Nanobody design against FAM136A

The target is protein FAM136A from Panpulmonata, possibly a single domain of it: MVNTLDMECLRKMQFDMYHCNAKCCENSNASLEDVQKCIDECSKDVIRAQTYLQNEIEIFQNRLQRCAMTCQDRLRDALPTKPTEREVELGRTTLERCVIDCAFSHVDLVPGLTKKMLETLKNKHYA

The starting nanobody, numbered sequentially like the target rather than by an antibody scheme: QVQLQESGGGLVQPGGSLRLSCAASGDIRGIVLTGWYRQSPGKQRELVATILSTGLTFHVYSVKGRFTISRENAKNAWYLQMNSLKPEDTGVYYCHAMKNPNERSWGQGTQVTVSS

This is the structural model for those sequences.
Amino acid sequence: MVNTLDMECLRKMQFDMYHCNAKCCENSNASLEDVQKCIDECSKDVIRAQTYLQNEIEIFQNRLQRCAMTCQDRLRDALPTKPTEREVELGRTTLERCVIDCAFSHVDLVPGLTKKMLETLKNKHYA
Amino acid sequence: QVQLQESGGGLVQPGGSLRLSCAASGDIRGIVLTGWYRQSPGKQRELVATILSTGLTFHVYSVKGRFTISRENAKNAWYLQMNSLKPEDTGVYYCHAMKNPNERSWGQGTQVTVSS
Repeated sequence: MVNTLDMECLRKMQFDMYHCNAKCCENSNASLEDVQKCIDECSKDVIRAQTYLQNEIEIFQNRLQRCAMTCQDRLRDALPTKPTEREVELGRTTLERCVIDCAFSHVDLVPGLTKKMLETLKNKHYA
Repeated sequence: QVQLQESGGGLVQPGGSLRLSCAASGDIRGIVLTGWYRQSPGKQRELVATILSTGLTFHVYSVKGRFTISRENAKNAWYLQMNSLKPEDTGVYYCHAMKNPNERSWGQGTQVTVSS
């Protein structure tokens, strides 16, 4: 996910930002304040893109965490106060399967999410 | 194939700490889920903690707050920091990796003994 977003979008945006910064510094007649404002303007698109991506990645990771926590909560609710040895062993197996299913379900969604995030970045920032 | 090697086990007093390490080698591409299992005497192997390639971690309730799984991607290694150890934590600890639900790899195990 992150490497794909970098190679397909973020690195080019960073290159354009640094190129923009360099142009801000070429005007020898500009004041220090004017150069700083120019530089700040160059960075806005990268900052917005990075913020968007961080938020989307966090939301996605939180979904998986809730899935795994639900597995443990369901097991705790289903077990009696004094479970038999067989009930404990079955619970361990059930918990493991549930957590693994959460993990691989989450991974299966990554390609689609990555594609949507790339499309959102391209549409929000001019071509 | 993936080869896994554990280290860091040993004998420790109750309340003590140990840090287990797992190093992965071989065809490590596509590992999605890594973690630790343990096998107490006379019982089946049980999940202790996992960490995904995304960084999300999970700890079973019996170790939550006492054990911490972590991963060092640059070294293809993951760790289990075990604090406040109890006699119930005694067992053989196995590191574990999965590329998919049907491809699992196991280490040989490292003994952890918690006793006075």

All structures and binding effects here are computed, and experiments might show something different.

The first candidate combines Leu56→Tyr and Phe58→Arg in the nanobody's CDR2, and predicted affinity decreases sharply. Leu56 originally rests against target Leu64 and Gln65, while Phe58 covers target Ala68, Gln72, Leu95 and Val99. The mutant cannot be placed reliably. A charge on that largely nonpolar patch is a plausible cause, though the bulkier tyrosine may contribute.

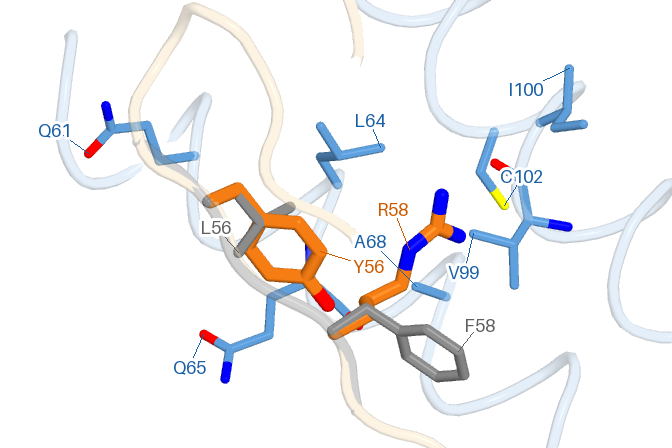
Leu56→Tyr and Phe58→Arg overlaid on the earlier pose near target Leu64, Gln65, Ala68 and Val99, with old side chains gray, new ones orange and target residues blue. Dashes in these pictures mark polar contacts in a single prediction; the text counts only contacts that most of the models share.

Asn100→Asp, in CDR3, leaves predicted affinity essentially unchanged. Both side chains only graze target Phe104, so the added charge seems to have little to act on. The starting design remains the incumbent.

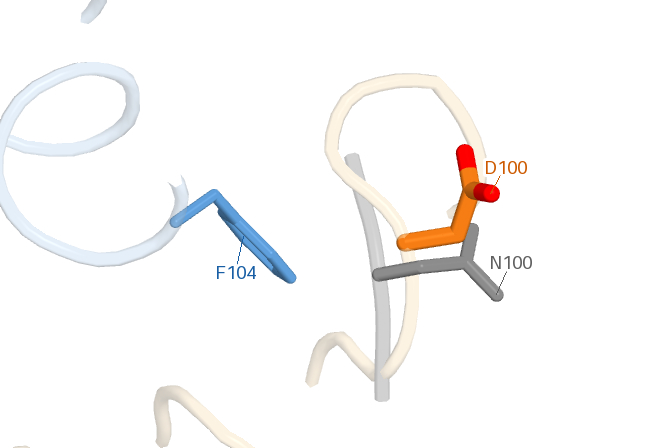
Asn100→Asp beside target Phe104.

Asn100→Trp at the same position has a strongly negative predicted effect. The marginal contact with target Phe104 gives way to an uncertain binding mode. Since aspartate is tolerated, the large ring may crowd the site or distort the loop.

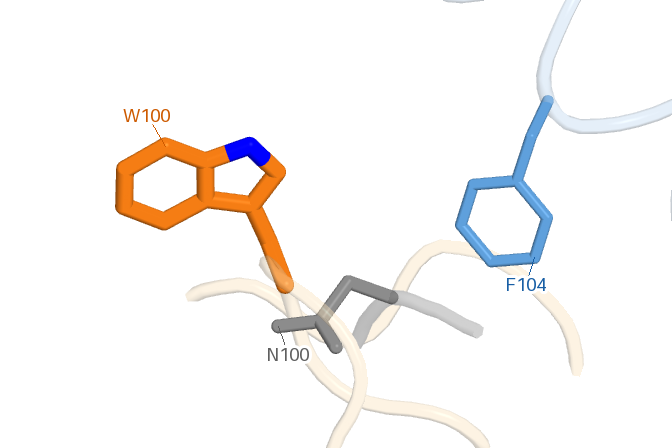
Asn100→Trp overlaid on the earlier pose, with target Phe104.

A candidate pairing Met98→Val with Lys99→Arg in CDR3 underperforms badly in silico. Met98 lies against target Ile100 and Phe104, whereas Lys99 only skims Phe104, and the mutant has no dependable pose. Valine may be too short to replace methionine, but the two mutations cannot be judged separately.

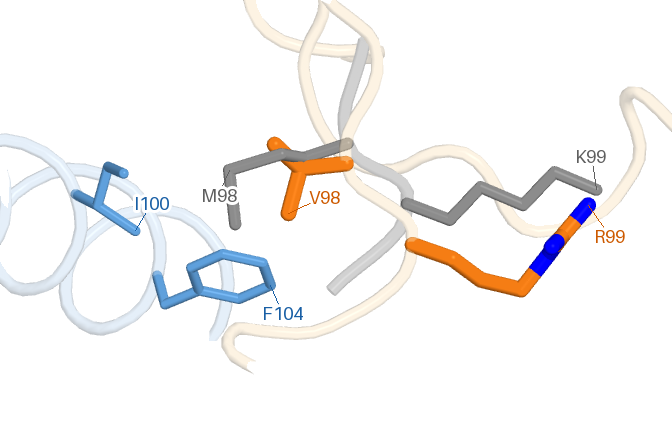
Met98→Val and Lys99→Arg near target Ile100 and Phe104.

With Asn100→Thr and Pro101→Arg, also in CDR3, predicted affinity increases. Thr100 is as peripheral as the asparagine. Arg101 keeps proline's contact with target Phe104 while adding a hydrogen bond to target Ser105 and a salt bridge to target Asp108. A long side chain with a charged tip suits an aromatic ring bordered by polar groups, although neither mutation is tested alone. This candidate becomes the incumbent.

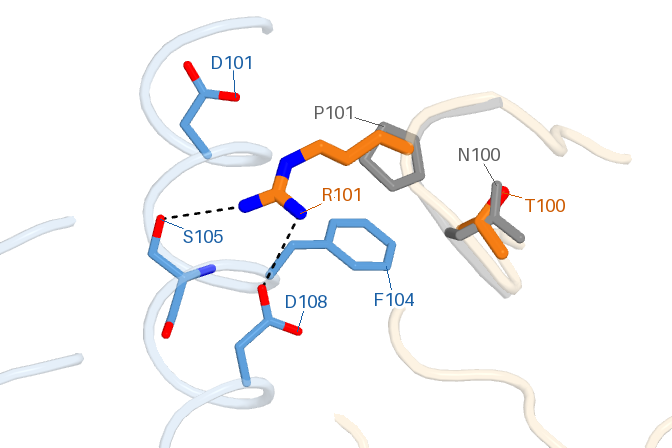
Asn100→Thr and Pro101→Arg with target Asp101, Phe104, Ser105 and Asp108.

The predicted effect of Arg104→Ile, further along CDR3, is negative. Arginine forms a salt bridge with target Glu96, while isoleucine finds no lasting partner. Losing that charge pair is the likely cost.

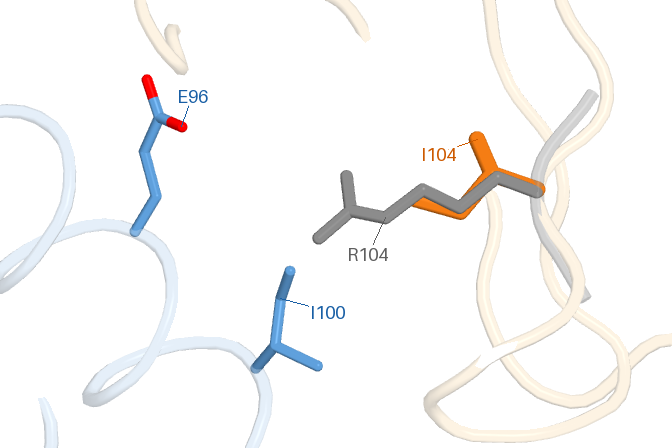
Arg104→Ile near target Glu96 and Ile100.

Met98→Leu underperforms the incumbent in silico. Leucine still meets target Ile100 and Phe104, but the salt bridge from nanobody Arg101 to target Asp108 disappears. A branched side chain may seat the loop differently from flexible methionine, despite their similar hydrophobicity.

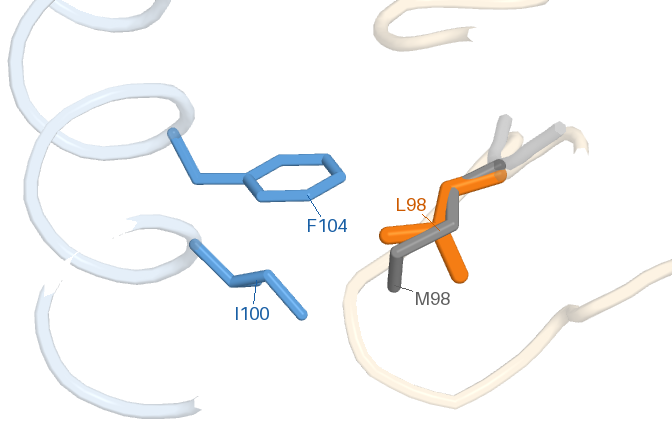
Met98→Leu against target Ile100 and Phe104.

In CDR1, Val32→Ile makes no appreciable difference to predicted affinity. Either residue sits against target Phe104 and Val107, so the extra carbon appears to fit without adding anything useful. Valine stays.

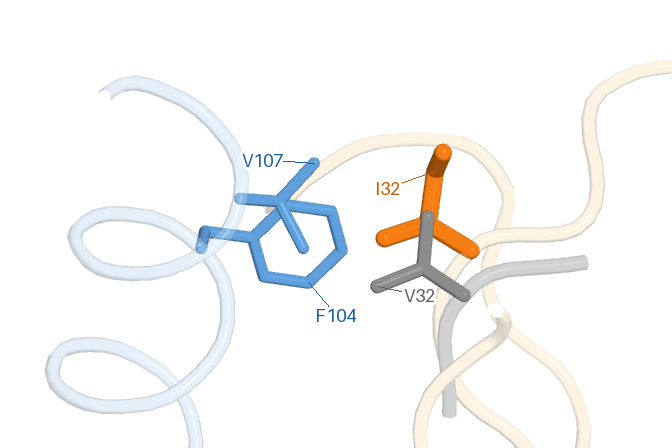
Val32→Ile with target Phe104 and Val107.

Next door, Leu33→Arg causes a large decrease in predicted affinity. Leucine contacts target Ile100, and with arginine the complex is no longer modelled convincingly. This nonpolar surface probably offers nothing to compensate for burying a charge.

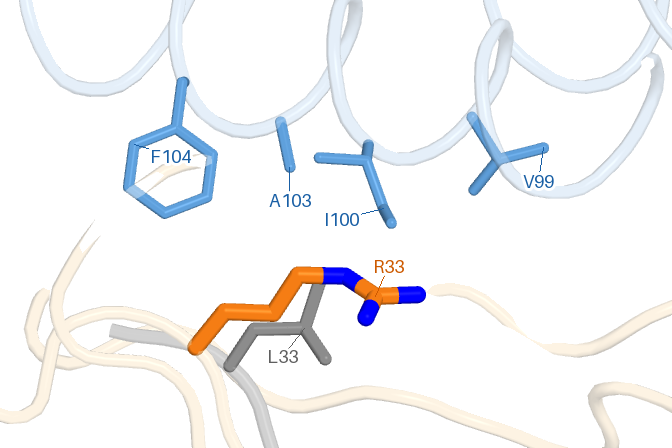
Leu33→Arg near target Val99, Ile100, Ala103 and Phe104.

Returning to CDR3, Arg104→Leu has a negative predicted effect. Like isoleucine, leucine gives up the salt bridge to target Glu96 and makes no persistent contact in exchange. The agreement suggests that charge and reach matter here more than the shape of a hydrophobic replacement.

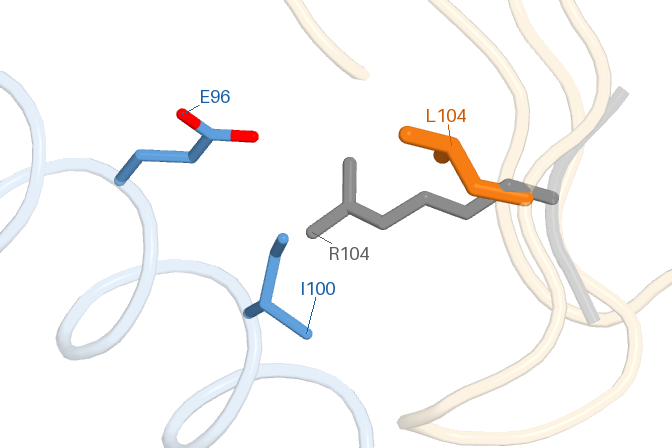
Arg104→Leu near target Glu96 and Ile100.

Leu56→Gln performs about as well as the incumbent in silico and is not kept. Leucine at this stage contacts target Leu64, and glutamine touches both Leu64 and Gln61. The mixed polar and nonpolar surroundings appear to accept an amide without rewarding it.

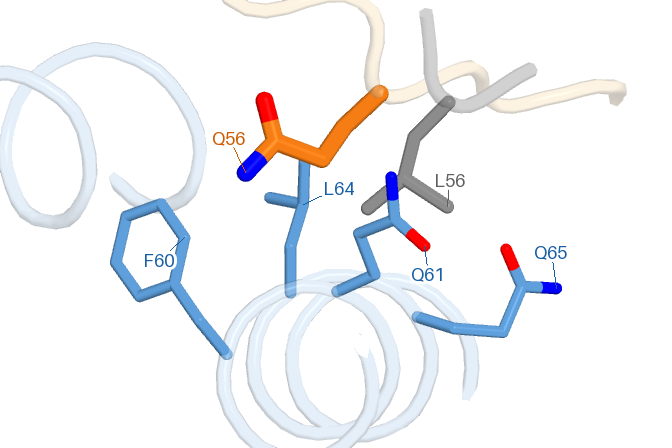
Leu56→Gln with target Phe60, Gln61, Leu64 and Gln65.

Predicted affinity decreases when Leu56→Met is combined with Phe58→Leu. Methionine extends beyond target Leu64 to Phe60 and Gln61, but Leu58 leaves the ring's site at target Ala68, Gln72 and Val99 for Leu64 and Gln65. Framework Tyr61 also loses its hydrogen bond to target Asp73. CDR2 seems to settle less favorably, and either mutation could be responsible.

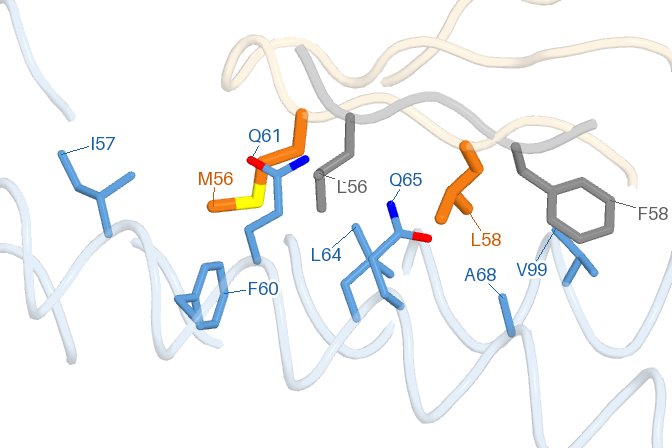
Leu56→Met and Phe58→Leu among target Phe60, Gln61, Leu64, Gln65, Ala68 and Val99.

Leu56→Val outperforms the incumbent in silico and replaces it. Although smaller, valine contacts target Gln61 and Gln65 as well as Leu64. Its compact, branched shape may let the loop lie closer to the helix. Glutamine also reaches Gln61 without benefit, so that contact alone is unlikely to explain the gain.

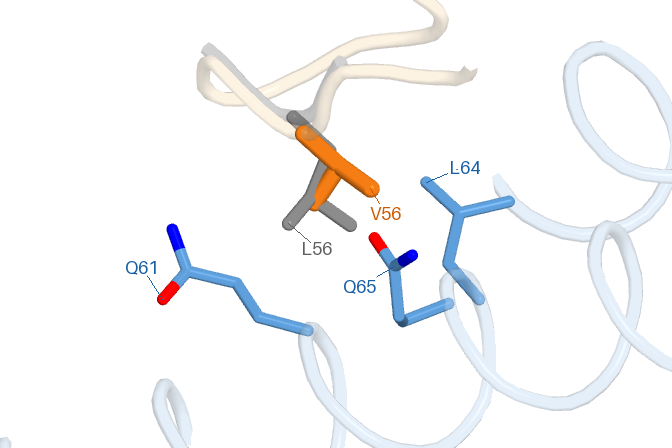
Leu56→Val against target Gln61, Leu64 and Gln65.

The predicted effect of Leu52→Pro in CDR2 is neutral. Leucine nestles against target Leu64 and Ala103, whereas proline only brushes these and Val107. Meanwhile, nanobody Leu33 picks up target Ala103 and nanobody Arg101 regains its hydrogen bond to target Ser105, perhaps offsetting the loss. Leucine is retained.

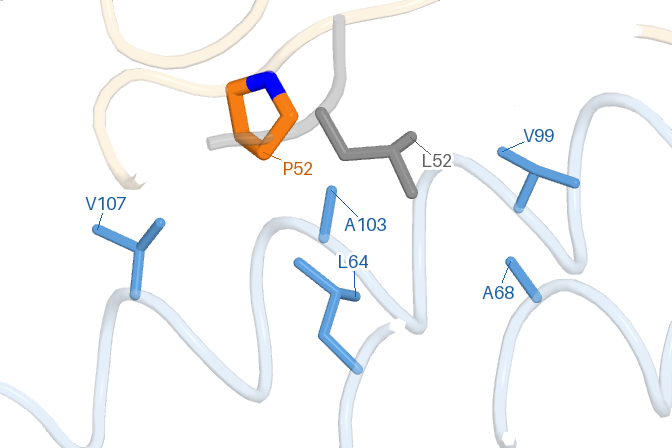
Leu52→Pro near target Leu64, Ala103 and Val107.

Ser53→Pro leaves predicted affinity about level and is set aside. Serine has only a glancing contact with target Leu64, and proline has no consistent one. Nanobody Leu52 lets go of target Ala103 while Leu33 gains target Ala103 and Phe104, which looks like an even exchange.

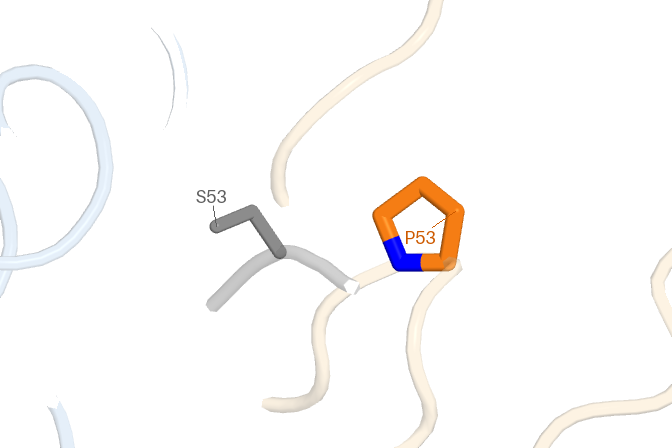
Ser53→Pro with the old binder overlaid on the new pose and no target residue near enough to draw.

Together, Phe58→Leu and Arg104→Tyr have a strongly negative predicted effect. This time Leu58 keeps the contacts with target Ala68, Gln72 and Val99. Tyr104 trades the salt bridge with target Glu96 for a hydrogen bond and leans on target Ile100. The lost charge fits the earlier results at 104, and leucine may fill its site less fully than phenylalanine, but the contacts do not readily explain so large a drop.

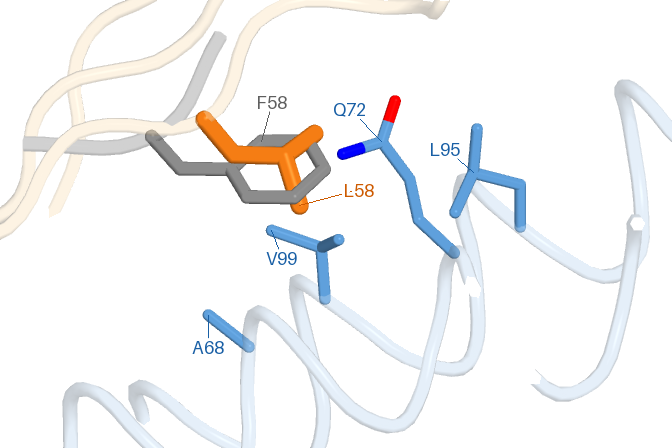
Phe58→Leu with target Ala68, Gln72, Leu95 and Val99.

Thr54→Ile in CDR2 increases predicted affinity and is carried forward. The backbone hydrogen bond to target Gln61 persists, nanobody Thr57 gains one to target Gln65, and nanobody Leu52 loses contact with target Ala103. Isoleucine adds no clear side-chain contact, so the benefit may come from how it positions the loop.

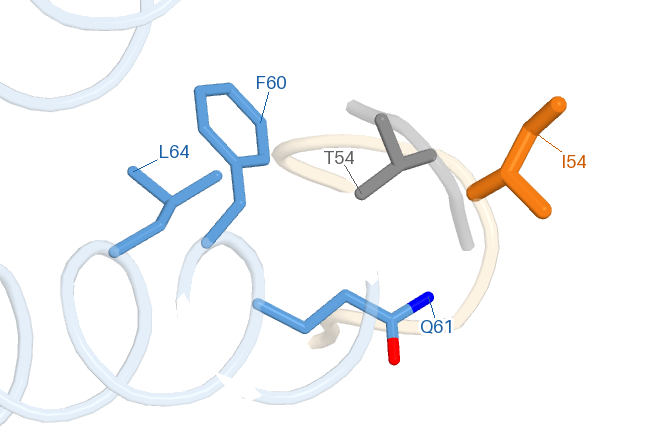
Thr54→Ile near target Phe60, Gln61 and Leu64.

For Thr57→Val, the predicted effect is negligible and the incumbent stands. The backbone hydrogen bond to target Gln65 fades to a faint contact. Its loss at no evident cost suggests that this bond alone does not account for the preceding gain.

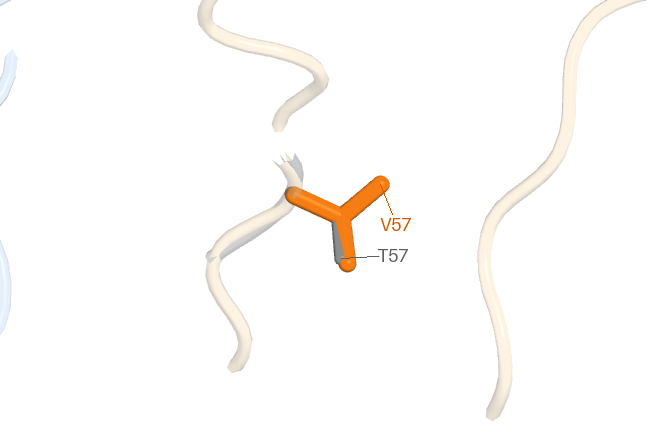
Thr57→Val, with no target residue near enough to draw.

The best design carries Thr54→Ile, Leu56→Val, Asn100→Thr and Pro101→Arg. It far outperforms the starting nanobody in silico, with moderate confidence in the modelled interface.

Its sequence is: QVQLQESGGGLVQPGGSLRLSCAASGDIRGIVLTGWYRQSPGKQRELVATILSIGVTFHVYSVKGRFTISRENAKNAWYLQMNSLKPEDTGVYYCHAMKTRNERSWGQGTQVTVSS

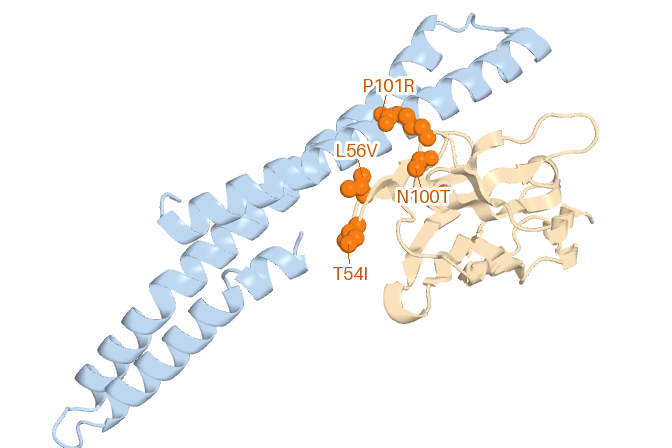
The final complex, with the target pale blue, the nanobody pale orange and side chains that differ from the start as orange spheres.

The predictions favor a binder that covers the target's nonpolar helical surface and pairs with the charges around it. Phe58 occupies the patch formed by target Ala68, Gln72, Leu95 and Val99. Every candidate replacing it underperforms, though each carries a second mutation. Around target Ile100 and Phe104, the preferred arrangement is flexible Met98 with aliphatic residues at 32 and 33. Along target Gln61, Leu64 and Gln65, the branched hydrophobes Ile54 and Val56 are favored.

Among the charged contacts, Arg104 has the clearest support as the partner of target Glu96. Arg101, introduced with Thr100, lies against target Phe104 and reaches an aspartate, initially target Asp108 and in the final model target Asp101. Other polar contacts are untested by mutation: nanobody Tyr37 with target Glu96, Glu46 with target Arg92, His59 with target Gln72, and Tyr61 with target Gln72 and Asp73.

The predictions argue against arginine on the nonpolar surface, most clearly at nanobody position 33, and against a bulky ring at 100, branching at 98 or an uncharged replacement at 104. Positions 32, 52, 53 and 57 tolerate the substitutions tried, without a predicted gain.